Q: Which surface does the binder cover? The target is an HTH domain-containing protein from Propionispira: MTKEEIIELVVETVRKHDAKQKKVRHDRRLYNTRLLMKNYKVLMDHCNQSITAIQDIEQNESAIDILDSIDDTNRELYIETIKRSNLRTYIILQHIESMLQLLEIYCERTDKSRCYRVLSRHYVDGDTLIDIAKRENVERRTVYRDINFAIEKLSALIFGVDGLAVMS
The starting design is a 78-residue minibinder: NEFREMKEAWDEAARLIEKARRGEATEADLRRLARASDALSEYLADPYIKREFEHTPLYKRIDALLDEGYAAIERARQ

Structure prediction before any mutation:
């Protein structure tokens, strides 16, 4: 079996599995949180190009209501749907930034400060995992585990669900 | 789509590992290898991929490529 054939088989199997799991609310929110963070710099750059338009914002629409309204059954269109509106991009980005601040506080209070630092360095600053591992003096797999922990907590914050008990 | 991104990361990592084995990798090449390796790591981190495929030969091959990629970076930077 060629390398390309193996890759195609994996992708098709993932698509079938992904379709089954997109309706499970928790898994969808974890997946969408990763998508948002993978594209954080893109959303930031898009928003910065529109910074003068920020002052024209008069909408009272919440970020959670916006995120709940977006069709997330097609993962390839999720970010592009957000970017179609400069206003929605700004509202969602401000929400993500606020939730990152809450995540930092949560991680500090629970002795998990490394988890926040690793998430921020990787997705916000664009650092590679190997450089983060060196900086934090931990193994690469530890950096990987920290990111997964942070994404779980961030998902609960961004989408306003079950993780609110963690904030109390 | 994720297939295209994963295939691109695989091809890039494999190419740069071979370049590093020949002693020809620049610092820019090592940064590119690190980023390709991070992209593959993120793919394997997906809960659906990990849960459904962690035991498969393909998953193990990607994981082995990641180990080789990061090892090549470490050796070159010593």
């Amino acid at each position: 079996m060629t390398k390309e054939e193996i890759i195609e088989l994996v992708v098709e199997t993932v698509r079938k599995h992904d379709a089954k799991q997109k309706k499970v609310r928790h898994d969808r929110r974890l997946y969408n949180t990763r998508l948002l963070m993978k594209n954080y710099k893109v959303l930031m750059d898009h928003c910065n190009q529109s910074i003068t338009a920020i002052q024209d914002i008069e909408q009272n629409e919440s970020a959670i209501d916006i995120l709940d309204s977006i069709d997330d059954t097609n993962r390839e269109l999720y970010i592009e749907t957000i970017k179609r509106s400069n206003l929605r991009t700004y509202i969602i980005l401000q929400h993500i930034e606020s939730m990152l601040q809450l995540l930092e506080i949560y991680c500090e209070r629970t002795d998990k400060s490394r988890c926040y630092r690793v998430l921020s360095r990787h997705y916000v600053d664009g650092d590679t995992l190997i450089d983060i591992a060196k900086r934090e003096n931990v193994e690469r797999r530890t950096v990987y585990r920290d990111i997964n922990f942070a994404i779980e907590k961030l998902s609960a914050l961004i989408f306003g669900v079950d993780g609110l008990a963690v904030m109390s | 789509n994720e297939f295209r991104e994963m295939k691109e990361a695989w091809d890039e990592a494999a190419r740069l590992i071979e370049k590093a084995r020949r002693g020809e990798a620049t610092e820019a090449d090592l940064r590119r290898l690190a980023r390709a390796s991070d992209a593959l790591s993120e793919y394997l981190a997906d809960p659906y991929i990990k849960r459904e495929f962690e035991h498969t030969p393909l998953y193990k091959r990607i994981d082995a490529l990641l180990d080789e990629g990061y090892a090549a970076i470490e050796r070159a930077r010593q």

A: A largely helical face, where binder helices 2 and 4 meet the target's Thr128, Leu129, Ile130 and Tyr144, with Arg140 and Arg141 alongside. All structures and outcomes here are computed, not measured.

Q: Could S41T cost the binder some of its predicted grip?

A: No, the modelled grip tightens, and this becomes the working design. In helix 2, Ser41 touches the target's Tyr144 and hydrogen-bonds to it through the backbone. Thr41 loses that bond but rests against both Tyr144 and Leu129. Its extra methyl probably suits this hydrophobic patch, though the pose also shifts.

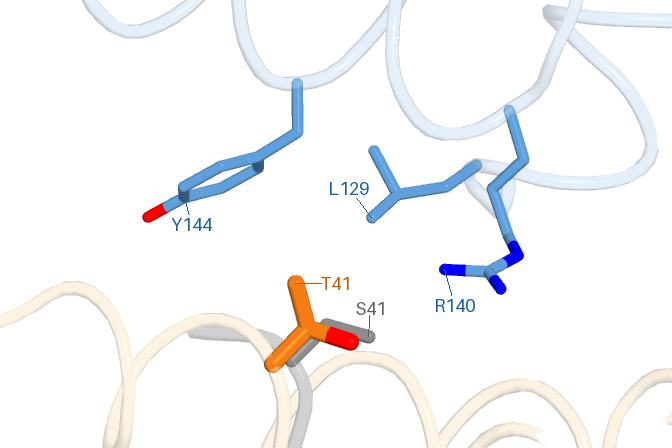
S41T beside the target's Leu129, Arg140 and Tyr144, with the old side chain gray, the new orange and target residues blue. Throughout, dashed lines are the polar contacts of just the one model drawn; some don't hold up in repeat predictions, and the text doesn't count them.

Q: Do A34D, E42V, E74H and R77L render the binder less effective?

A: Yes, far less in the prediction, which finds no reliable placement. In helix 2, Ala34 lies against the target's Thr128 and Glu42 hydrogen-bonds to Tyr123; in helix 4, Glu74 touches Ile130 and Arg77 pairs with Asp131. Losing polar partners may hurt, but no single change can be blamed.

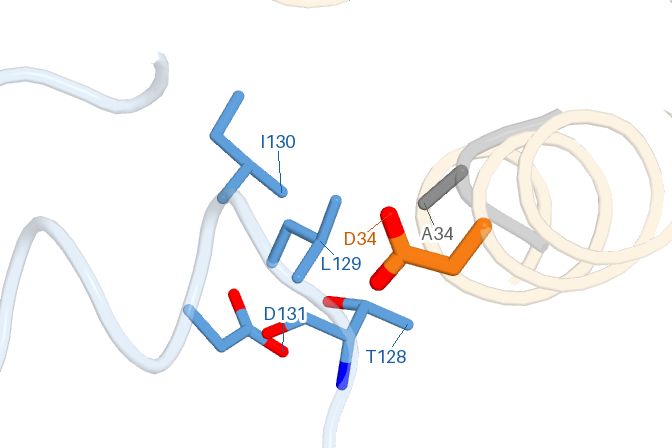
A34D overlaid on the earlier pose, near the target's Thr128 and Asp131.

Q: True or false: the design with D63N and I73V is expected to bind less tightly.

A: False; predicted binding is tighter, and both changes stay. Helix 4 gives up Asp63's salt bridge to the target's Arg141 and Ile73's contact with Ile130. Elsewhere, binder Asn1 leaves Glu76, while binder Glu5 gains a bridge to Lys38. These mostly lost contacts don't readily explain the improvement.

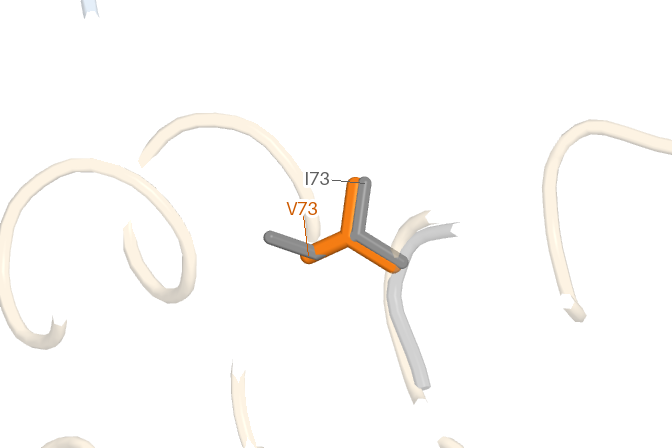
I73V, with the old binder overlaid on the new pose and no target residue near enough to draw.

Q: Do A34I, R51K, R61H and Y70R compromise binding?

A: Yes, severely by prediction, leaving the complex uncertain. In the working design, Ala34 meets the target's Thr128, helix 3's Arg51 pairs with Asp27, and Tyr70 lies against Ile130 and Arg140; Arg61 has no lasting partner. Ile34 might crowd its site, or Arg70 repel Arg140, but neither is tested alone.

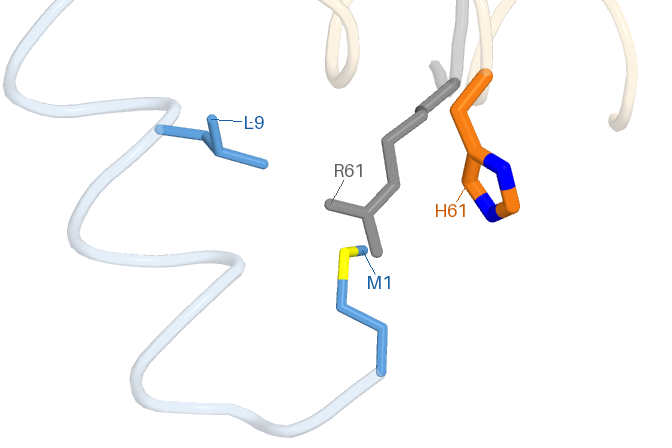
R61H overlaid on the earlier pose, with the target's Met1 and Leu9.

Q: Could R31E with I49L loosen the grip?

A: No, the computed grip tightens, and both carry forward. Helix 2's Arg31 only grazes the target's Thr128, and Glu31 sits near the like-charged Asp131, hardly an obvious benefit. Loop position 49 has no stable contact either way. The gain may be indirect: binder Glu42 and Ala45 now engage the target's Arg34, and Pro47 meets Asp27.

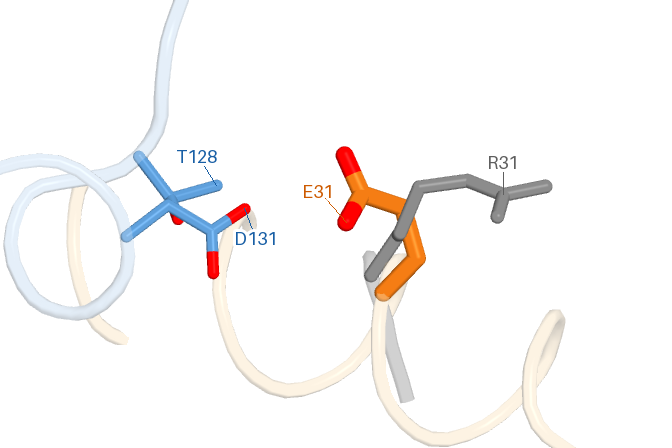
R31E with the target's Thr128 and Asp131.

Q: Does Y70M render the binder less effective?

A: No, it is predicted to be about equally effective, so the working design stands. Tyr70 touches the target's Ile130 and Arg140, Met70 only Arg140. Other contacts trade off: binder Leu44 gains a backbone hydrogen bond to Tyr144, for instance, while Asp46 loses its bridge to Arg75. The aromatic ring appears dispensable.

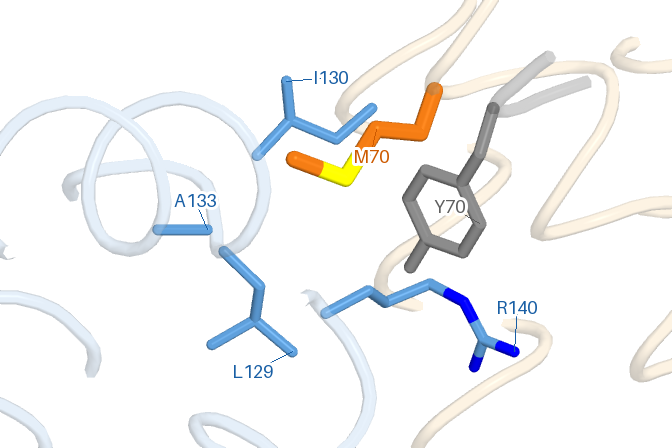
Y70M with the target's Leu129, Ile130, Ala133 and Arg140.

Q: True or false: the design with Y48H and R77K binds less tightly.

A: True, it is modelled as weaker. The loop's Tyr48 leans on the target's Arg28, whereas the smaller His48 just brushes Asp27 and Arg75. Lys77 preserves the bridge to Asp131, but binder Glu2 loses Tyr31 and Glu42 loses Arg34. Poorer loop packing is a plausible, unproven cause.

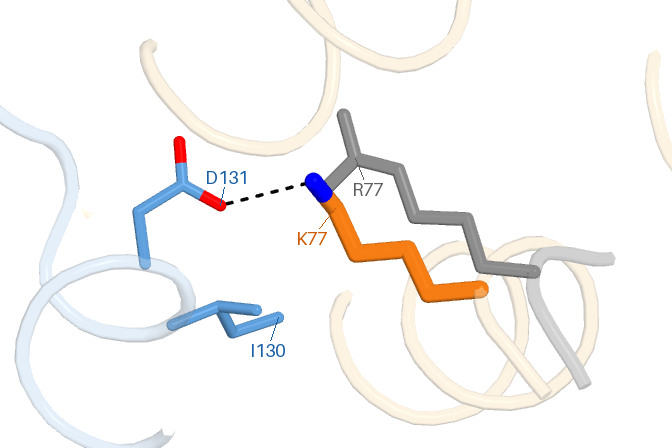
R77K with the target's Ile130 and Asp131.

Q: Do N1H and T41F compromise binding?

A: Yes, predicted binding drops. At the binder's N-terminus, His1 hydrogen-bonds to the target's Glu76 as Asn1 does, and Phe41 touches Leu129 and Tyr144 as Thr41 does. The ring may be too bulky, but unchanged partners leave the drop unexplained.

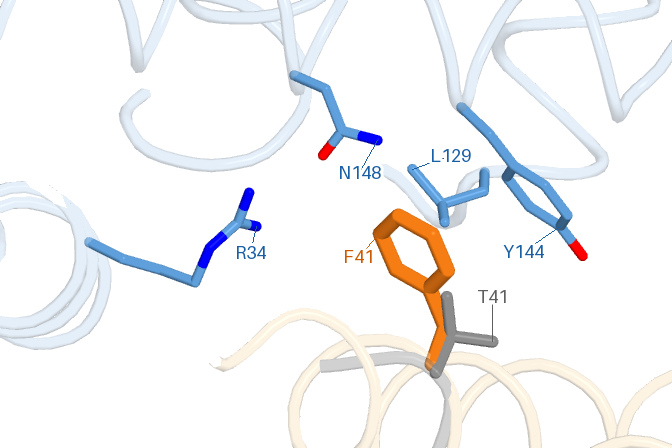
T41F with the target's Arg34, Leu129, Tyr144 and Asn148.

Q: Could N1H with R77M cost some grip?

A: Yes, the modelled grip loosens. His1 again keeps the target's Glu76. Met77 rests on Ile130 and Lys134 but, being neutral, cannot pair with Asp131 like Arg77, and binder Glu42 loses Arg34. The missing salt bridges may matter, though His1 could also contribute.

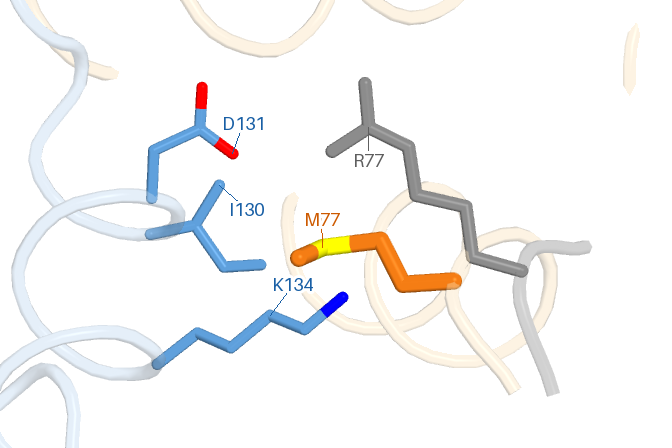
R77M with the target's Ile130, Asp131 and Lys134.

Q: Do L66A and D67L render the binder less effective?

A: Yes, much less by prediction, with no dependable binding position. In helix 4, Leu66 skims the target's Arg140 while Asp67 forms a salt bridge to it. Removing the acid beside that positive charge is the likelier problem, though shrinking Leu66 could disturb the binder's own packing.

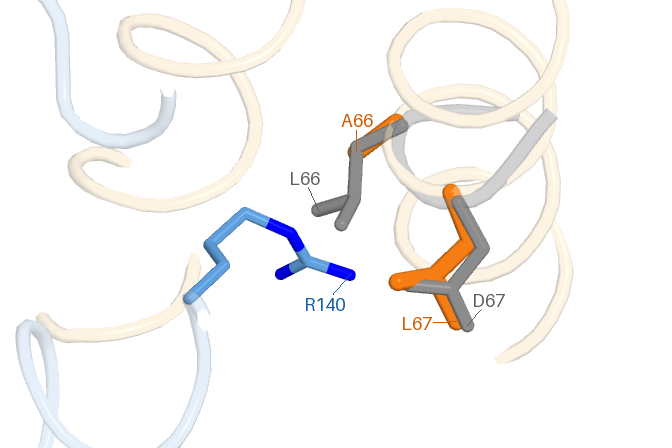
D67L and L66A overlaid on the earlier pose, with the target's Arg140.

Q: True or false: the design with E42D, R51G, N63D and Y70A binds less tightly.

A: False; it is expected to bind more tightly and becomes the working design. Glu42 engages the target's Arg34 and Tyr123; the shorter Asp42 bridges Arg34 and Lys38. Restored Asp63 pairs with Arg140 and Arg141, where Asn63 had no regular partner. Gly51 sheds both a bridge to Asp27 and an unfavorable approach to Lys23. Ala70 gives up most of tyrosine's packing, while binder Leu44 gains Tyr144. Better charge matching may explain the gain, but the credit is shared.

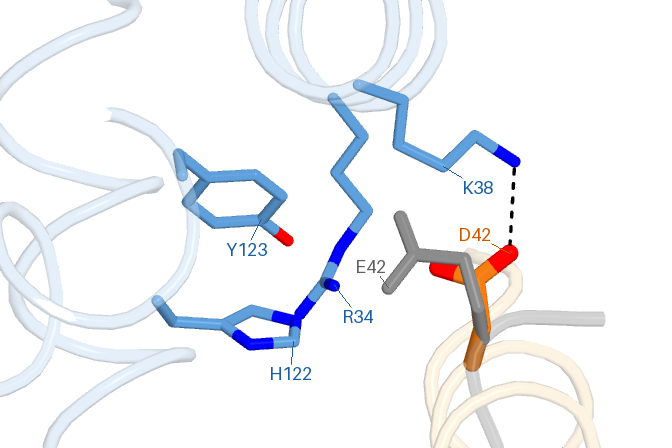
E42D with the target's Arg34, Lys38, His122 and Tyr123.

Q: Do L44F and D46E compromise binding?

A: Yes, the predicted loss is large. Helix 2's Leu44 nestles against the target's Tyr144 with a backbone hydrogen bond; Phe44 hardly reaches it. The loop's Glu46 contacts Tyr31 more than Asp46 does, but the pose shifts, and binder Asp42 loses Arg34 while Pro47 loses Asp27 and Tyr31. The larger side chains may unseat this region.

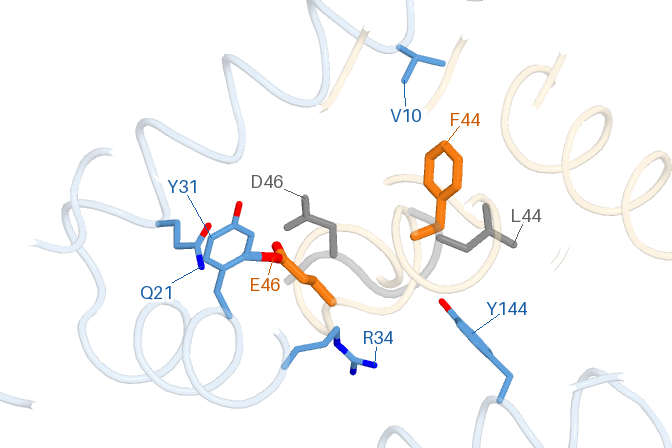
D46E and L44F, with the old binder overlaid on the new pose, near the target's Tyr31, Arg34 and Tyr144.

Q: Could R35A with P47F cost some grip?

A: Yes, the computed grip loosens sharply. Helix 2's Arg35 hydrogen-bonds to the backbone of the target's Gly126 and touches Thr128, while the loop's Pro47 sits against Asp27, Leu30 and Tyr31. Neither replacement holds a contact, the binder moves, and its Leu44 and Ala45 lose interactions with Tyr144. Arginine's reach and proline's compact rigidity may both matter.

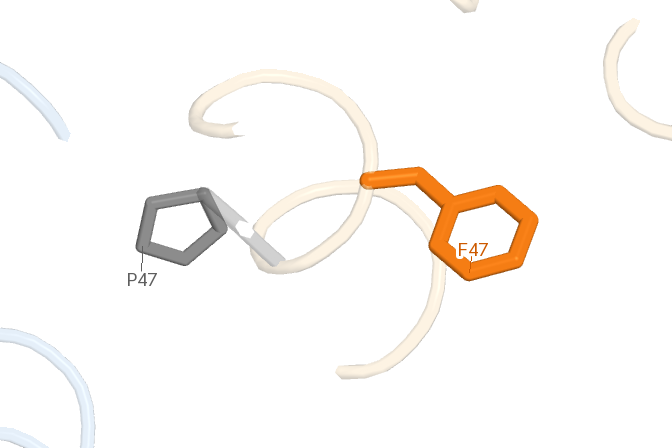
P47F, with the old binder overlaid on the new pose and no target residue within drawing range.

Q: Do D38T and R77W render the binder less effective?

A: Yes, far less in the prediction, and its placement becomes uncertain. Helix 2's Asp38 fits against the target's His122, Thr128 and Leu129, hydrogen-bonding to the Leu129 backbone. Threonine is shorter and uncharged, and tryptophan cannot reproduce Arg77's bridge to Asp131. Either could be responsible.

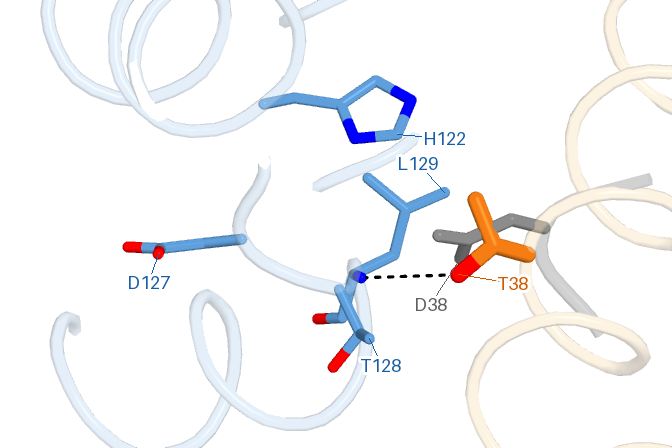
D38T with the target's His122, Asp127, Thr128 and Leu129.

Q: True or false: the design with D38N and D63E binds less tightly.

A: True, predicted binding is far weaker, without a trustworthy pose. Asn38 keeps aspartate's size but lacks the charge that may strengthen its bond to the target's Leu129 backbone. Glu63 lengthens the acid serving Arg140 and Arg141. Since an earlier design tolerates Asn63, suspicion leans toward position 38, though it never changes alone.

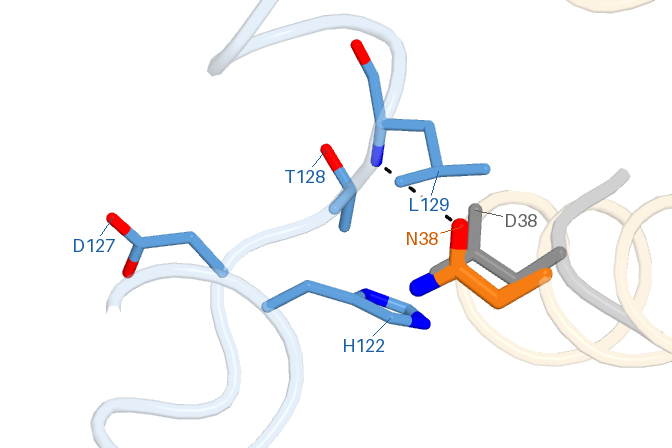
D38N with the target's His122, Asp127, Thr128 and Leu129.

Q: Which design is best overall?

A: The one carrying R31E, S41T, E42D, I49L, R51G, Y70A and I73V. It is predicted to bind far better than the start, with a confidently modelled interface: NEFREMKEAWDEAARLIEKARRGEATEADLERLARASDALTDYLADPYLKGEFEHTPLYKRIDALLDEGAAAVERARQ

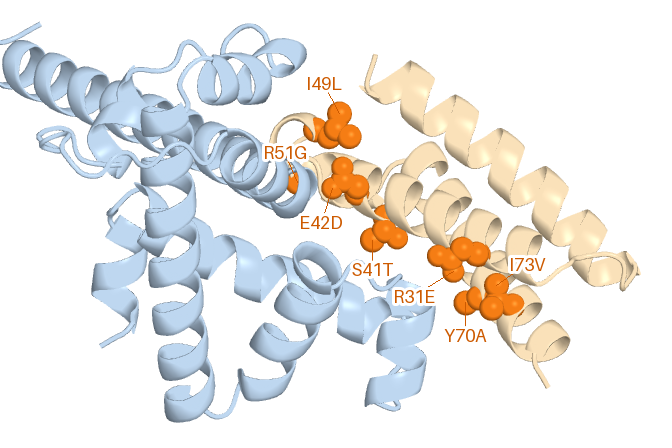
The final complex, target pale blue and binder pale orange, with side chains that differ from the start as orange spheres.

Q: What does this target want from a binder?

A: The predictions favor acids facing its basic patches: binder Asp42 toward Arg34 and Lys38, and Asp63 and Asp67 toward Arg140 and Arg141. They favor binder Arg35 and Asp38 bonding to the target's backbone at Gly126 and Leu129, and Arg77 opposite Asp131. Modest side chains suit the packing: binder Ala34 on Thr128, and Thr41, Leu44 and Ala45 around Tyr144, with Pro47 and Tyr48 covering the target's Asp27 and Tyr31. Position 70 needs no ring.

They disfavor phenylalanine at binder positions 41, 44 and 47, and replacing Asp38, Asp67 or Arg77, although each of those warnings rests on changes made in combination.